The target was a sulfotransferase from Pseudomonadota, possibly one domain of a larger protein. The binder was a minibinder of 67 residues.

Target sequence: MLQFILDDLPDVCMPTGESHFIIPLFRNQQSFGGLDTHEGMRHLLQTLHNFNSIFLYGDLHGVKFDVDRLADEFLAEGRVTVRDVIAGIFEKNAAGLGKHRWGDKTPYYALHLDKLVAWWPDAKFIHLVRDGRDVALSLFGRQHDFSAYNVYYAAQYWQQYVDVCRTQGSQLPAGQYLEIRYEDVLNDKESAIRAVCDFIGEPCPDMLQQAGHVRSDAALKLKTVRTDNQGKWRRALNAWQIRVFESEAGTTLRQSGYPLLTSARRLPLPLRVFYRLHTVLSIKLYRLLGRNRSKLNFIVRPAESSQASSTP

Starting binder: MTYEEILEAMLKIMKERGYSDSRRRLFRYNFRKFTAGIDDDSELGLFYVILFIILYDLSDDDDDYYF

Co-folded model of the target and the binder:
């Protein structure tokens, strides 16, 4: 939702998909040597391709990803670090769409703001928080992708992402972190858009005003987002599930501006341990049955033969 | 031995075993949430904290991508 709003701005380019490769490449940037050579640069670009070719070919509409062509271009431009190659791909995508600013929407990066700031010290971060009880429903719908086999784990999963991101964001320089509730965007899209535009320093487009006669695909998707895509947890979670969720994540819900239905009193220690045991046993069972995909989604093998060693 | 002392010992072991900084950050967060309100001198409390550590380690839901 928010990436479509940002991409509809005249000078901001937001890919529709999720990159996922920035943090792994940050962590492993010392594994890439010889980036001032065609062979070393090809190795990095081939590793990017192997990591997320769907994003590179399907979600970057302003640049055609081609390992050999990009290697020649980046070498000619003097972009010979992992950071500068990644930035170069996004910048070429933006330039191909007539835009100067770029961004990325990858929820995984919420745990890693410190790494993103190390590469881009002036980056601005927008944390879109959704009611964890509605997030739990989404996790249950993809339970084998997220190992979300009980509501206690769903609460733990949601609150750790929110709290870790918020803690890191609060440590950033003033004006580099903005927190917005998903429900506030749904209930007043114009006010949310203005707040975001003010935060990033971009003009707010008047084409989102009355009548809503915007013909872009992003504006059409924005118009089709239903305002009732919130509060579904009240109908879909039973009283015990709500009690359990709030017992674990009640503080994070309150701190995010979500009213509780229960006292949020913590569960007894034996019951907390039982839910953790149930999670472990469910993961082991469904992996044995070949249905759990959570670990496979996060494991990427590096390209073979890092023989791009620099020889003196 | 306080729970904070146990936490720092666990984080040191995790670092020596090559756990990522994000994995260690999440462990610190979850360990502190779990142990909040448990007395350091409770034998029953310590038993559940040891179970938490074991079950956390057996969980295979690392969110990091491996290179």
């Amino acid at each position: 939702m928010l990436q479509f709003i940002l991409d509809d701005l005249p000078d901001v380019c937001m890919p529709t998909g999720e990159s996922h490769f920035i943090i792994p490449l940050f962590r492993n940037q010392q594994s890439f040597g010889g980036l001032d050579t065609h062979e070393g640069m090809r190795h990095l670009l081939q590793t990017l391709h192997n990591f997320n070719s769907i994003f590179l070919y399907g979600d970057l509409h302003g640049v055609k990803f081609d390992v050999d062509r990009l290697a020649d271009e980046f070498l000619a431009e003097g972009r010979v670090t992992v950071r500068d190659v990644i930035a170069g791909i996004f910048e070429k995508n933006a330039a191909g769409l007539g835009k100067h600013r770029w961004g990325d929407k990858t929820p995984y990066y919420a745990l890693h703001l410190d790494k993103l700031v190390a590469w881009w010290p002036d980056a601005k971060f927008i944390h879109l928080v959704r009611d964890g009880r509605d997030v739990a429903l989404s996790l249950f719908g993809r339970q084998h992708d997220f190992s979300a086999y009980n509501v206690y784990y769903a609460a733990q999963y949601w609150q750790q992402y929110v709290d870790v991101c918020r803690t890191q964001g609060s440590q950033l320089p003033a004006g580099q972190y903005l927190e917005i509730r998903y429900e506030d965007v749904l209930n007043d899209k114009e006010s949310a858009i203005r707040a975001v535009c003010d935060f990033i320093g971009e003009p707010c487009p008047d084409m989102l005003q009355q009548a809503g006669h915007v013909r872009s695909d992003a504006a059409l998707k924005l118009k089709t987002v239903r305002t009732d895509n919130q509060g579904k947890w009240r109908r879909a979670l039973n009283a015990w599930q709500i009690r359990v969720f709030e017992s674990e994540a009640g503080t994070t819900l309150r701190q995010s501006g979500y009213p509780l239905l229960t006292s949020a009193r913590r569960l007894p220690l034996p019951l907390r341990v039982f839910y953790r045991l149930h999670t472990v046993l469910s993961i082991k069972l469904y992996r044995l049955l070949g249905r759990n995909r959570s670990k496979l989604n996060f494991i990427v093998r590096p390209a073979e033969s890092s023989q791009a060693s620099s020889t003196p | 031995m306080t729970y904070e002392e146990i936490l720092e010992a666990m984080l040191k072991i995790m670092k020596e075993r090559g756990y990522s900084d994000s994995r260690r950050r999440l462990f610190r967060y979850n360990f502190r949430k779990f142990t909040a309100g448990i007395d350091d001198d409770s034998e029953l409390g310590l038993f559940y904290v040891i179970l938490f550590i074991i079950l956390y380690d057996l969980s295979d839901d690392d969110d990091d991508y491996y290179f």

The site was largely helical. It included a polar stretch of the target at Q159, Q160 and D163, the charged residues D114 and K115 near L111, and a hydrophobic run from L269 to V280 interspersed with arginines. The binder met it with its second and third helices and its C-terminal tail. All structures and binding changes described here were computed, and none was confirmed by measurement.

## Round 1: R25→N + K33→D

In silico, the affinity of R25→N + K33→D was on par with that of the parent sequence, the best design so far. Binder R25 had formed a salt bridge with target D114 and a hydrogen bond to the L111 backbone, and the shorter asparagine lost both. Binder D33 gained a salt bridge with target R266 but lay near the like-charged E248. The pose shifted, and gains may have offset losses. Neither change was kept.

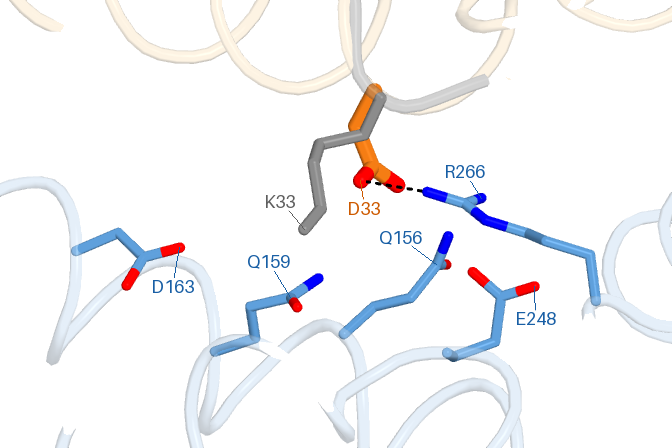
K33→D is shown near target E248 and R266, with the old side chain gray, the new one orange and target residues blue. The close-ups each come from a single predicted structure, whose polar contacts are dashed; the text follows the consensus of the predictions, so the two can differ.

## Round 2: R25→K + Y29→H

Predicted binding after R25→K + Y29→H was about the same. Lysine reproduced the arginine's polar contacts with target L111 and D114, though not its packing on V164. Histidine still lay against target Q160 and D163, while its hydrogen bond moved from D163 to Q159. Similar chemistry apparently did similar work, and the parent sequence stayed.

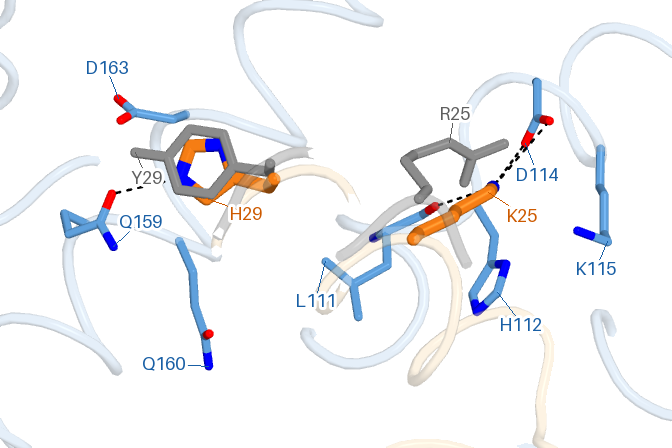
R25→K + Y29→H is shown with target L111, D114, Q159, Q160 and D163.

## Round 3: L51→Y + L55→N + Y65→T

What L51→Y + L55→N + Y65→T did in the model was reduce binding sharply. No reliable pose emerged. The binder's leucines had covered target V273, R276, L277 and V280, and its Y65 had nestled against P24, F51 and Y108. Disturbing both largely nonpolar patches was a plausible cause, but no single change could be blamed.

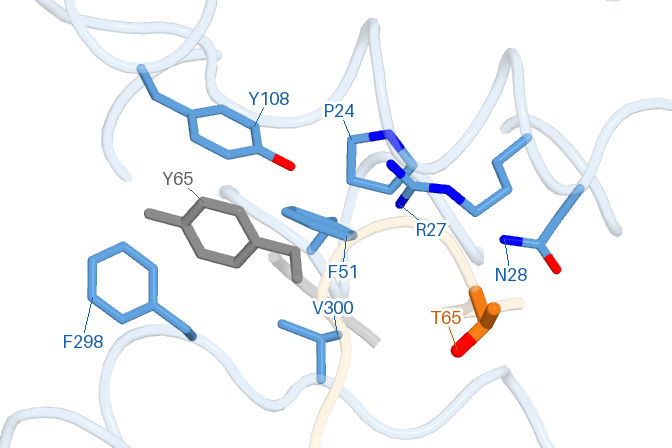
Y65→T is laid onto the parent's pose near target P24, F51 and Y108.

## Round 4: Y29→Q + D61→Q + F67→M

The predicted outcome of Y29→Q + D61→Q + F67→M for engagement of the target was a large loss. Binder Y29 had spanned target Q159, Q160 and D163, F67 had rested against P24, L25 and F32, and D61 had no stable partner. Two contacting rings were removed together, but the variant could not be placed with confidence, so their roles remained unresolved.

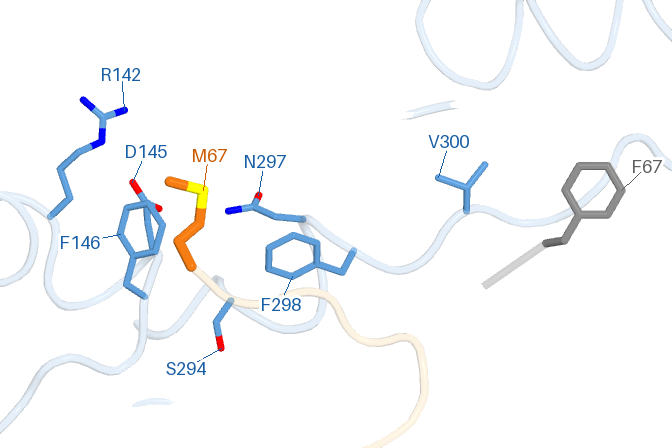
F67→M is laid onto the parent's pose near target F146, F298 and V300.

## Round 5: L26→K + Y56→F

Computed affinity following L26→K + Y56→F turned out far lower. Binder L26 had lain against target L111 and Q160, whereas lysine retained only Q160. Binder Y56 had merely grazed target R276, and phenylalanine made no steady contact. Trading a leucine pairing for a charged group seemed the likelier cost.

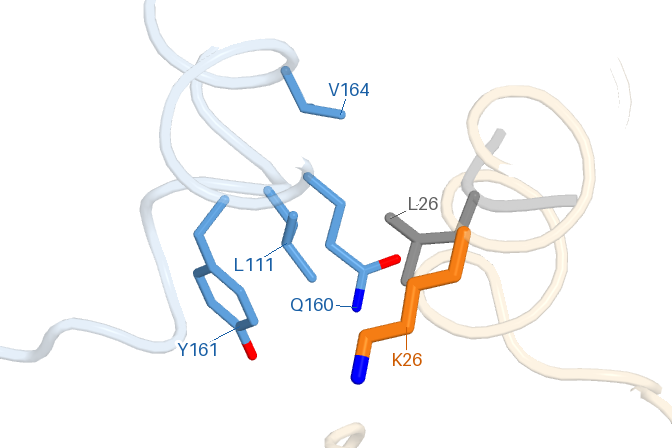
L26→K is shown with target L111, Q160 and V164.

## Round 6: N30→H + D60→F + D62→E

N30→H + D60→F + D62→E, compared with the parent sequence, produced looser predicted binding. Histidine preserved the hydrogen bond to target Q160 and added packing there. Binder F60 only brushed target K295, and E62 found no partner. Elsewhere, binder D64 lost its salt bridge with target R27, which may have contributed.

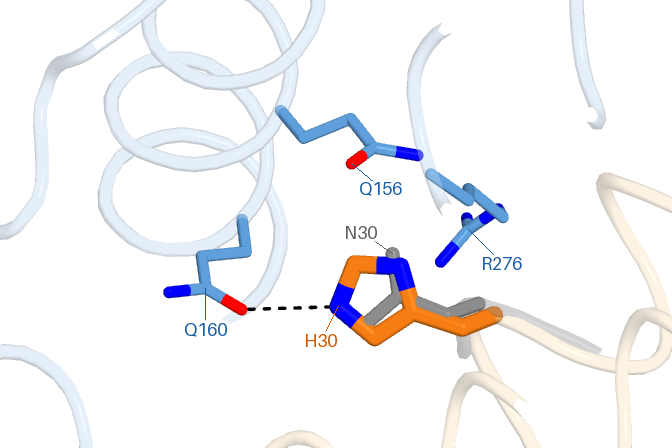
N30→H is shown with target Q156, Q160 and R276.

## Round 7: F34→E + L58→V

In silico, the affinity of F34→E + L58→V declined. The binder's phenylalanine had covered target L269 and V273, while glutamate instead made a salt bridge with R276 and a hydrogen bond to Q156. Binder residue 58 moved from target V280 to I283. The pose shifted, and binder L26 and L51 lost hydrophobic contacts as L44 gained some. The new polar bonds apparently did not repay the disturbed packing.

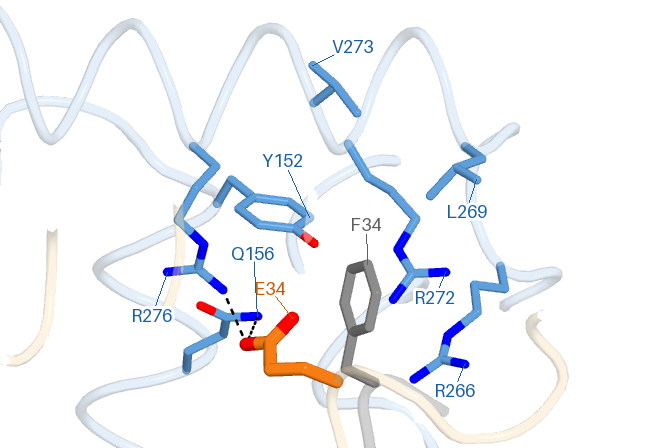
F34→E is shown with target Q156, L269, V273 and R276.

## Round 8: A36→V + D63→E

Modelled binding after A36→V + D63→E was essentially unchanged. Binder residue 36 bonded to target R266 through its backbone, which valine could do equally well. Binder residue 63 barely reached target Y108 as either acid. Neither side chain appeared to contribute much, and the parent sequence was retained.

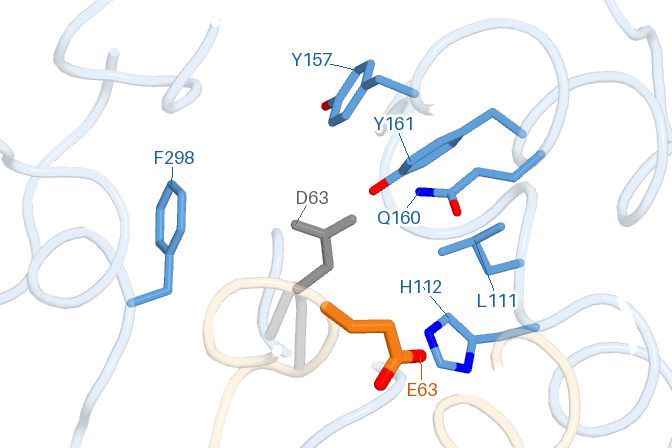
D63→E is shown near target L111, H112 and F298.

## Round 9: A36→G + D62→Y

What A36→G + D62→Y did was boost predicted binding. Glycine maintained the backbone bond to target R266. Binder D62 had lacked a steady partner, but tyrosine settled against target L111, plausibly covering nonpolar surface that an aspartate could not. Although this round did not separate the two contributions, both changes entered the new parent sequence.

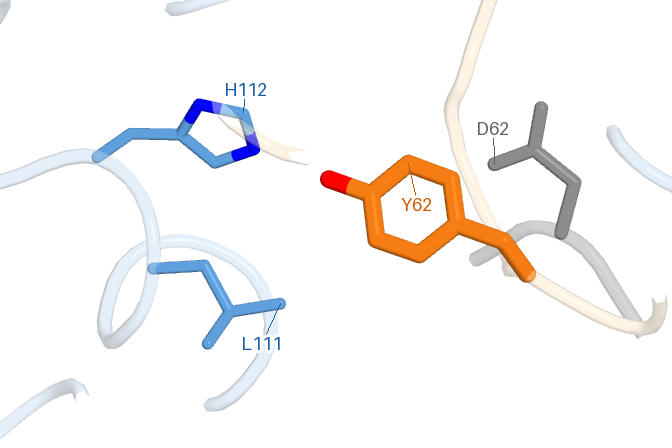
D62→Y is shown with target L111 and H112.

## Round 10: R25→K + F34→Y

The computed outcome of R25→K + F34→Y for target engagement was a large loss. Lysine again preserved the bonds to target L111 and D114. Tyrosine still touched target L269 and reached R276, but lost V273 and the backbone bond to R272. Because R25→K had been tolerated in round 2, suspicion fell on the added hydroxyl, which may have suited this hydrophobic patch poorly.

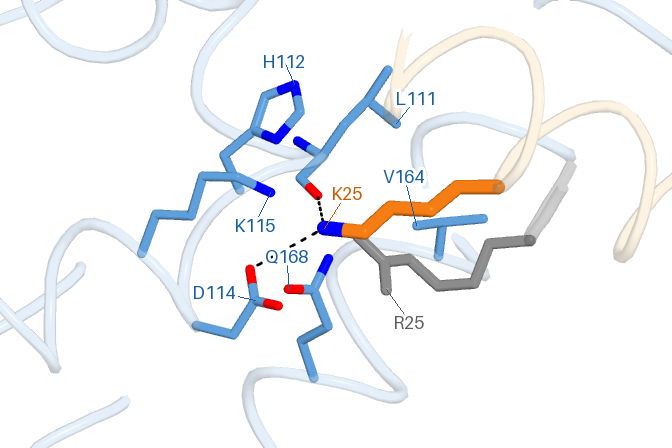
R25→K is shown with target L111, D114 and K115.

## Round 11: L55→Y + D61→E + Y66→I

Predicted affinity following L55→Y + D61→E + Y66→I turned out much lower. No dependable pose was found. In the parent, binder L55 had fitted against target R276, L277 and V280, D61 now paired with R287, and Y66 lay along I299 and V300. A bulky ring at binder position 55 may have crowded the helices, though either tail change could also have mattered.

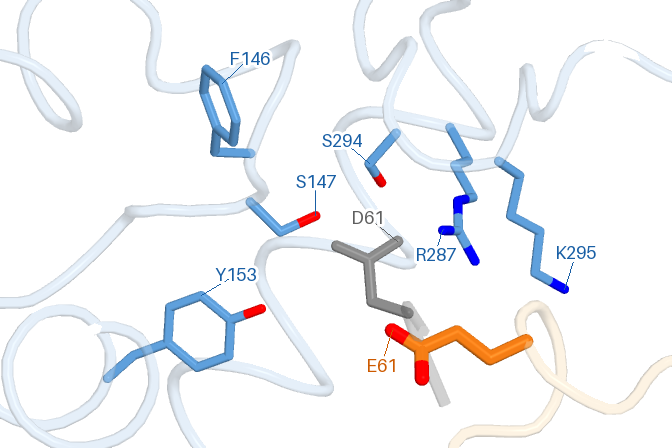
D61→E is laid onto the parent's pose near target S147, R287 and S294.

## Round 12: L26→Y + Y62→L

L26→Y + Y62→L produced far looser binding in the model. Both original binder residues had touched target L111, and the variant had no trustworthy pose. Together with round 5, this suggested that binder position 26 preferred a compact nonpolar side chain, although the lost ring at 62 offered another explanation.

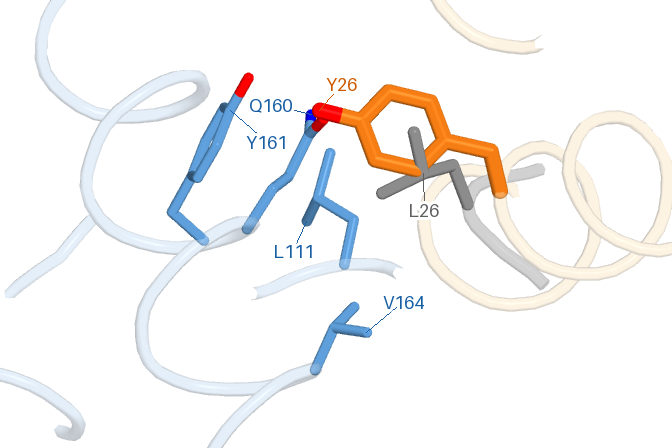
L26→Y is shown with target L111, Q160 and V164.

## Round 13: S22→T + N30→H + F67→M

In silico, the affinity of S22→T + N30→H + F67→M improved over that of the parent sequence. Threonine kept serine's hydrogen bond to target H112, packed against that ring and added a bond to K115. Histidine again added packing on target Q160. The binder's tail rearranged, with M67 leaving the patch around target P24 and F51 to touch L111 and bond through its backbone to R27.

All three changes were carried forward. N30→H and F67→M had each appeared in a losing combination, so their value may have depended on the accompanying changes.

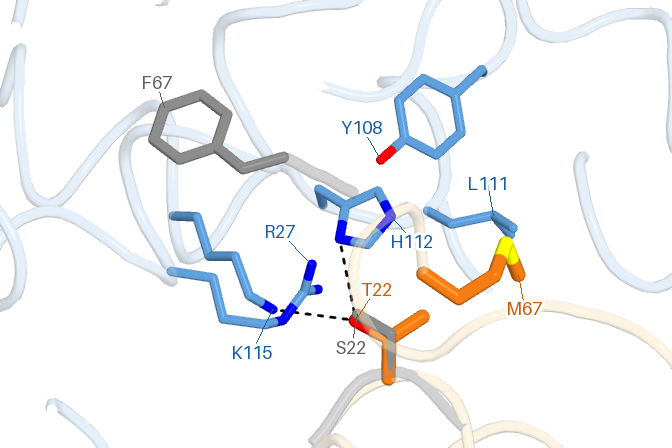
F67→M + S22→T is shown with target R27, L111, H112 and K115, with the old binder laid onto the new pose.

## Round 14: Y56→W + S59→A + Y62→D

Predicted binding after Y56→W + S59→A + Y62→D was weaker. Binder residues 56 and 59 stayed at the fringe, near target R276 and V280 respectively. Binder Y62 had no steady contact in the current parent, and aspartate only skimmed target K295. Binder T22 exchanged its bond to target K115 for one to R27, and M67 lost its own bond to R27, hinting at an indirect effect.

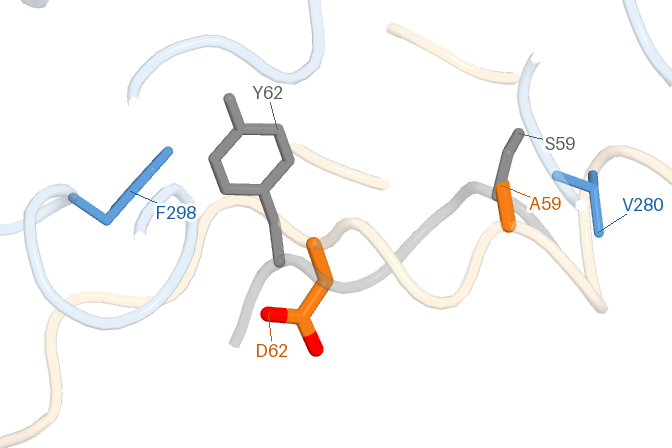
S59→A + Y62→D is shown with target V280 and F298.

## Round 15: L51→E + F52→Y + M67→D

What L51→E + F52→Y + M67→D did to computed binding was reduce it severely. The complex could not be modelled confidently. Binder L51 and M67 had touched target V273 and L111, while F52 had lain against R276. Placing carboxylates at two hydrophobic contacts was a likely penalty, and the tyrosine's effect could not be separated.

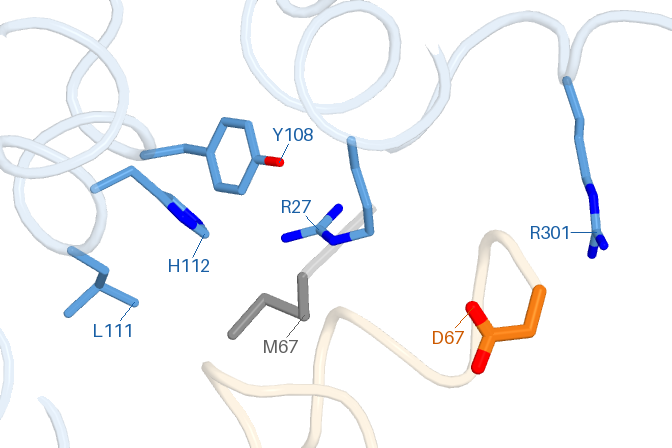
M67→D is laid onto the parent's pose near target R27, Y108 and L111.

## Round 16: Y56→W + Y62→D

The predicted outcome of Y56→W + Y62→D for engagement of the target was a loss. Tryptophan found no stable contact, aspartate hardly reached target K295, and binder M67 again lost its backbone bond to target R27. The decline of round 14 thus recurred without S59→A.

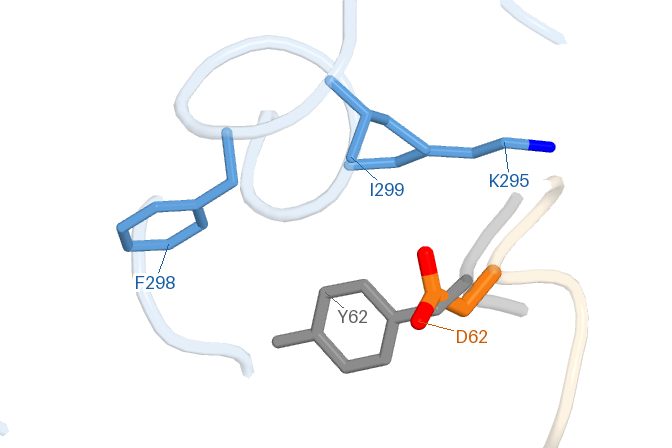
Y62→D is shown with target K295, F298 and I299.

## Round 17: Y56→W + S59→A

Modelled affinity following Y56→W + S59→A turned out about the same, and the parent sequence stayed. The binder's tryptophan only grazed target R276, and its alanine remained marginal to V280 and I283. This variant differed from that of round 14 only in retaining Y62, which identified Y62→D as the costly change. Direct contacts did not explain that cost, but tyrosine may have helped to organize the tail.

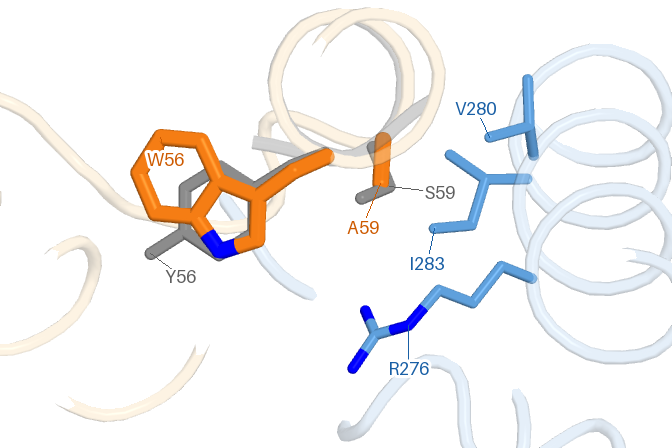
S59→A + Y56→W is shown with target R276, V280 and I283.

## What the predictions favored

The best design came from round 13 and carried S22→T + N30→H + A36→G + Y62 in place of D62 + F67→M. Its interface was modelled with confidence, and it was predicted to bind better than the starting binder.

Final binder: MTYEEILEAMLKIMKERGYSDTRRRLFRYHFRKFTGGIDDDSELGLFYVILFIILYDLSDDYDDYYM

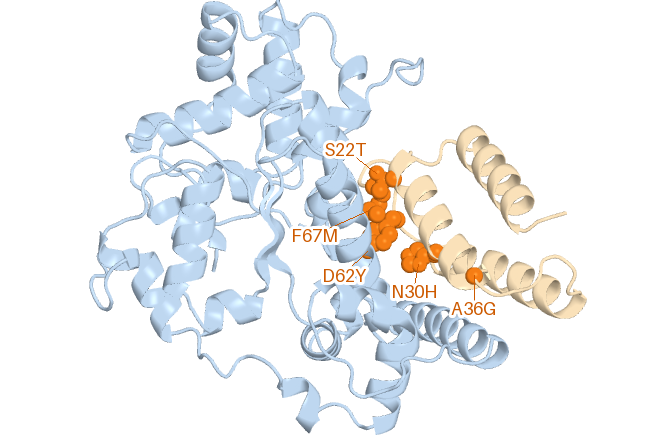
The whole final complex is shown with the target pale blue, the binder pale orange and the side chains that differ from the start as orange spheres.

The predictions favored a hydrophobic core, with binder F34, Y48, L51, F52, L55 and L58 covering the target from L269 to V280, and binder L26 against target L111. Around it they favored side chains that both packed and formed hydrogen bonds: binder T22 at target H112 and K115, and binder Y29 and H30 along target Q159, Q160 and D163. Arginine or lysine at binder position 25 could pair with target D114, although that bridge did not appear essential.

In the binder's tail, tyrosine was preferred to aspartate at 62, while Y65 and Y66 covered target P24 and F51 and M67 met L111. Binder position 36 worked through its backbone, and 56, 59 and 63 appeared tolerant of the substitutions tried. The changes to avoid, on these predictions, were charged, polar or bulkier replacements at binder positions 26, 34, 51 and 55. Every variant containing one fared worse, though each also carried other changes.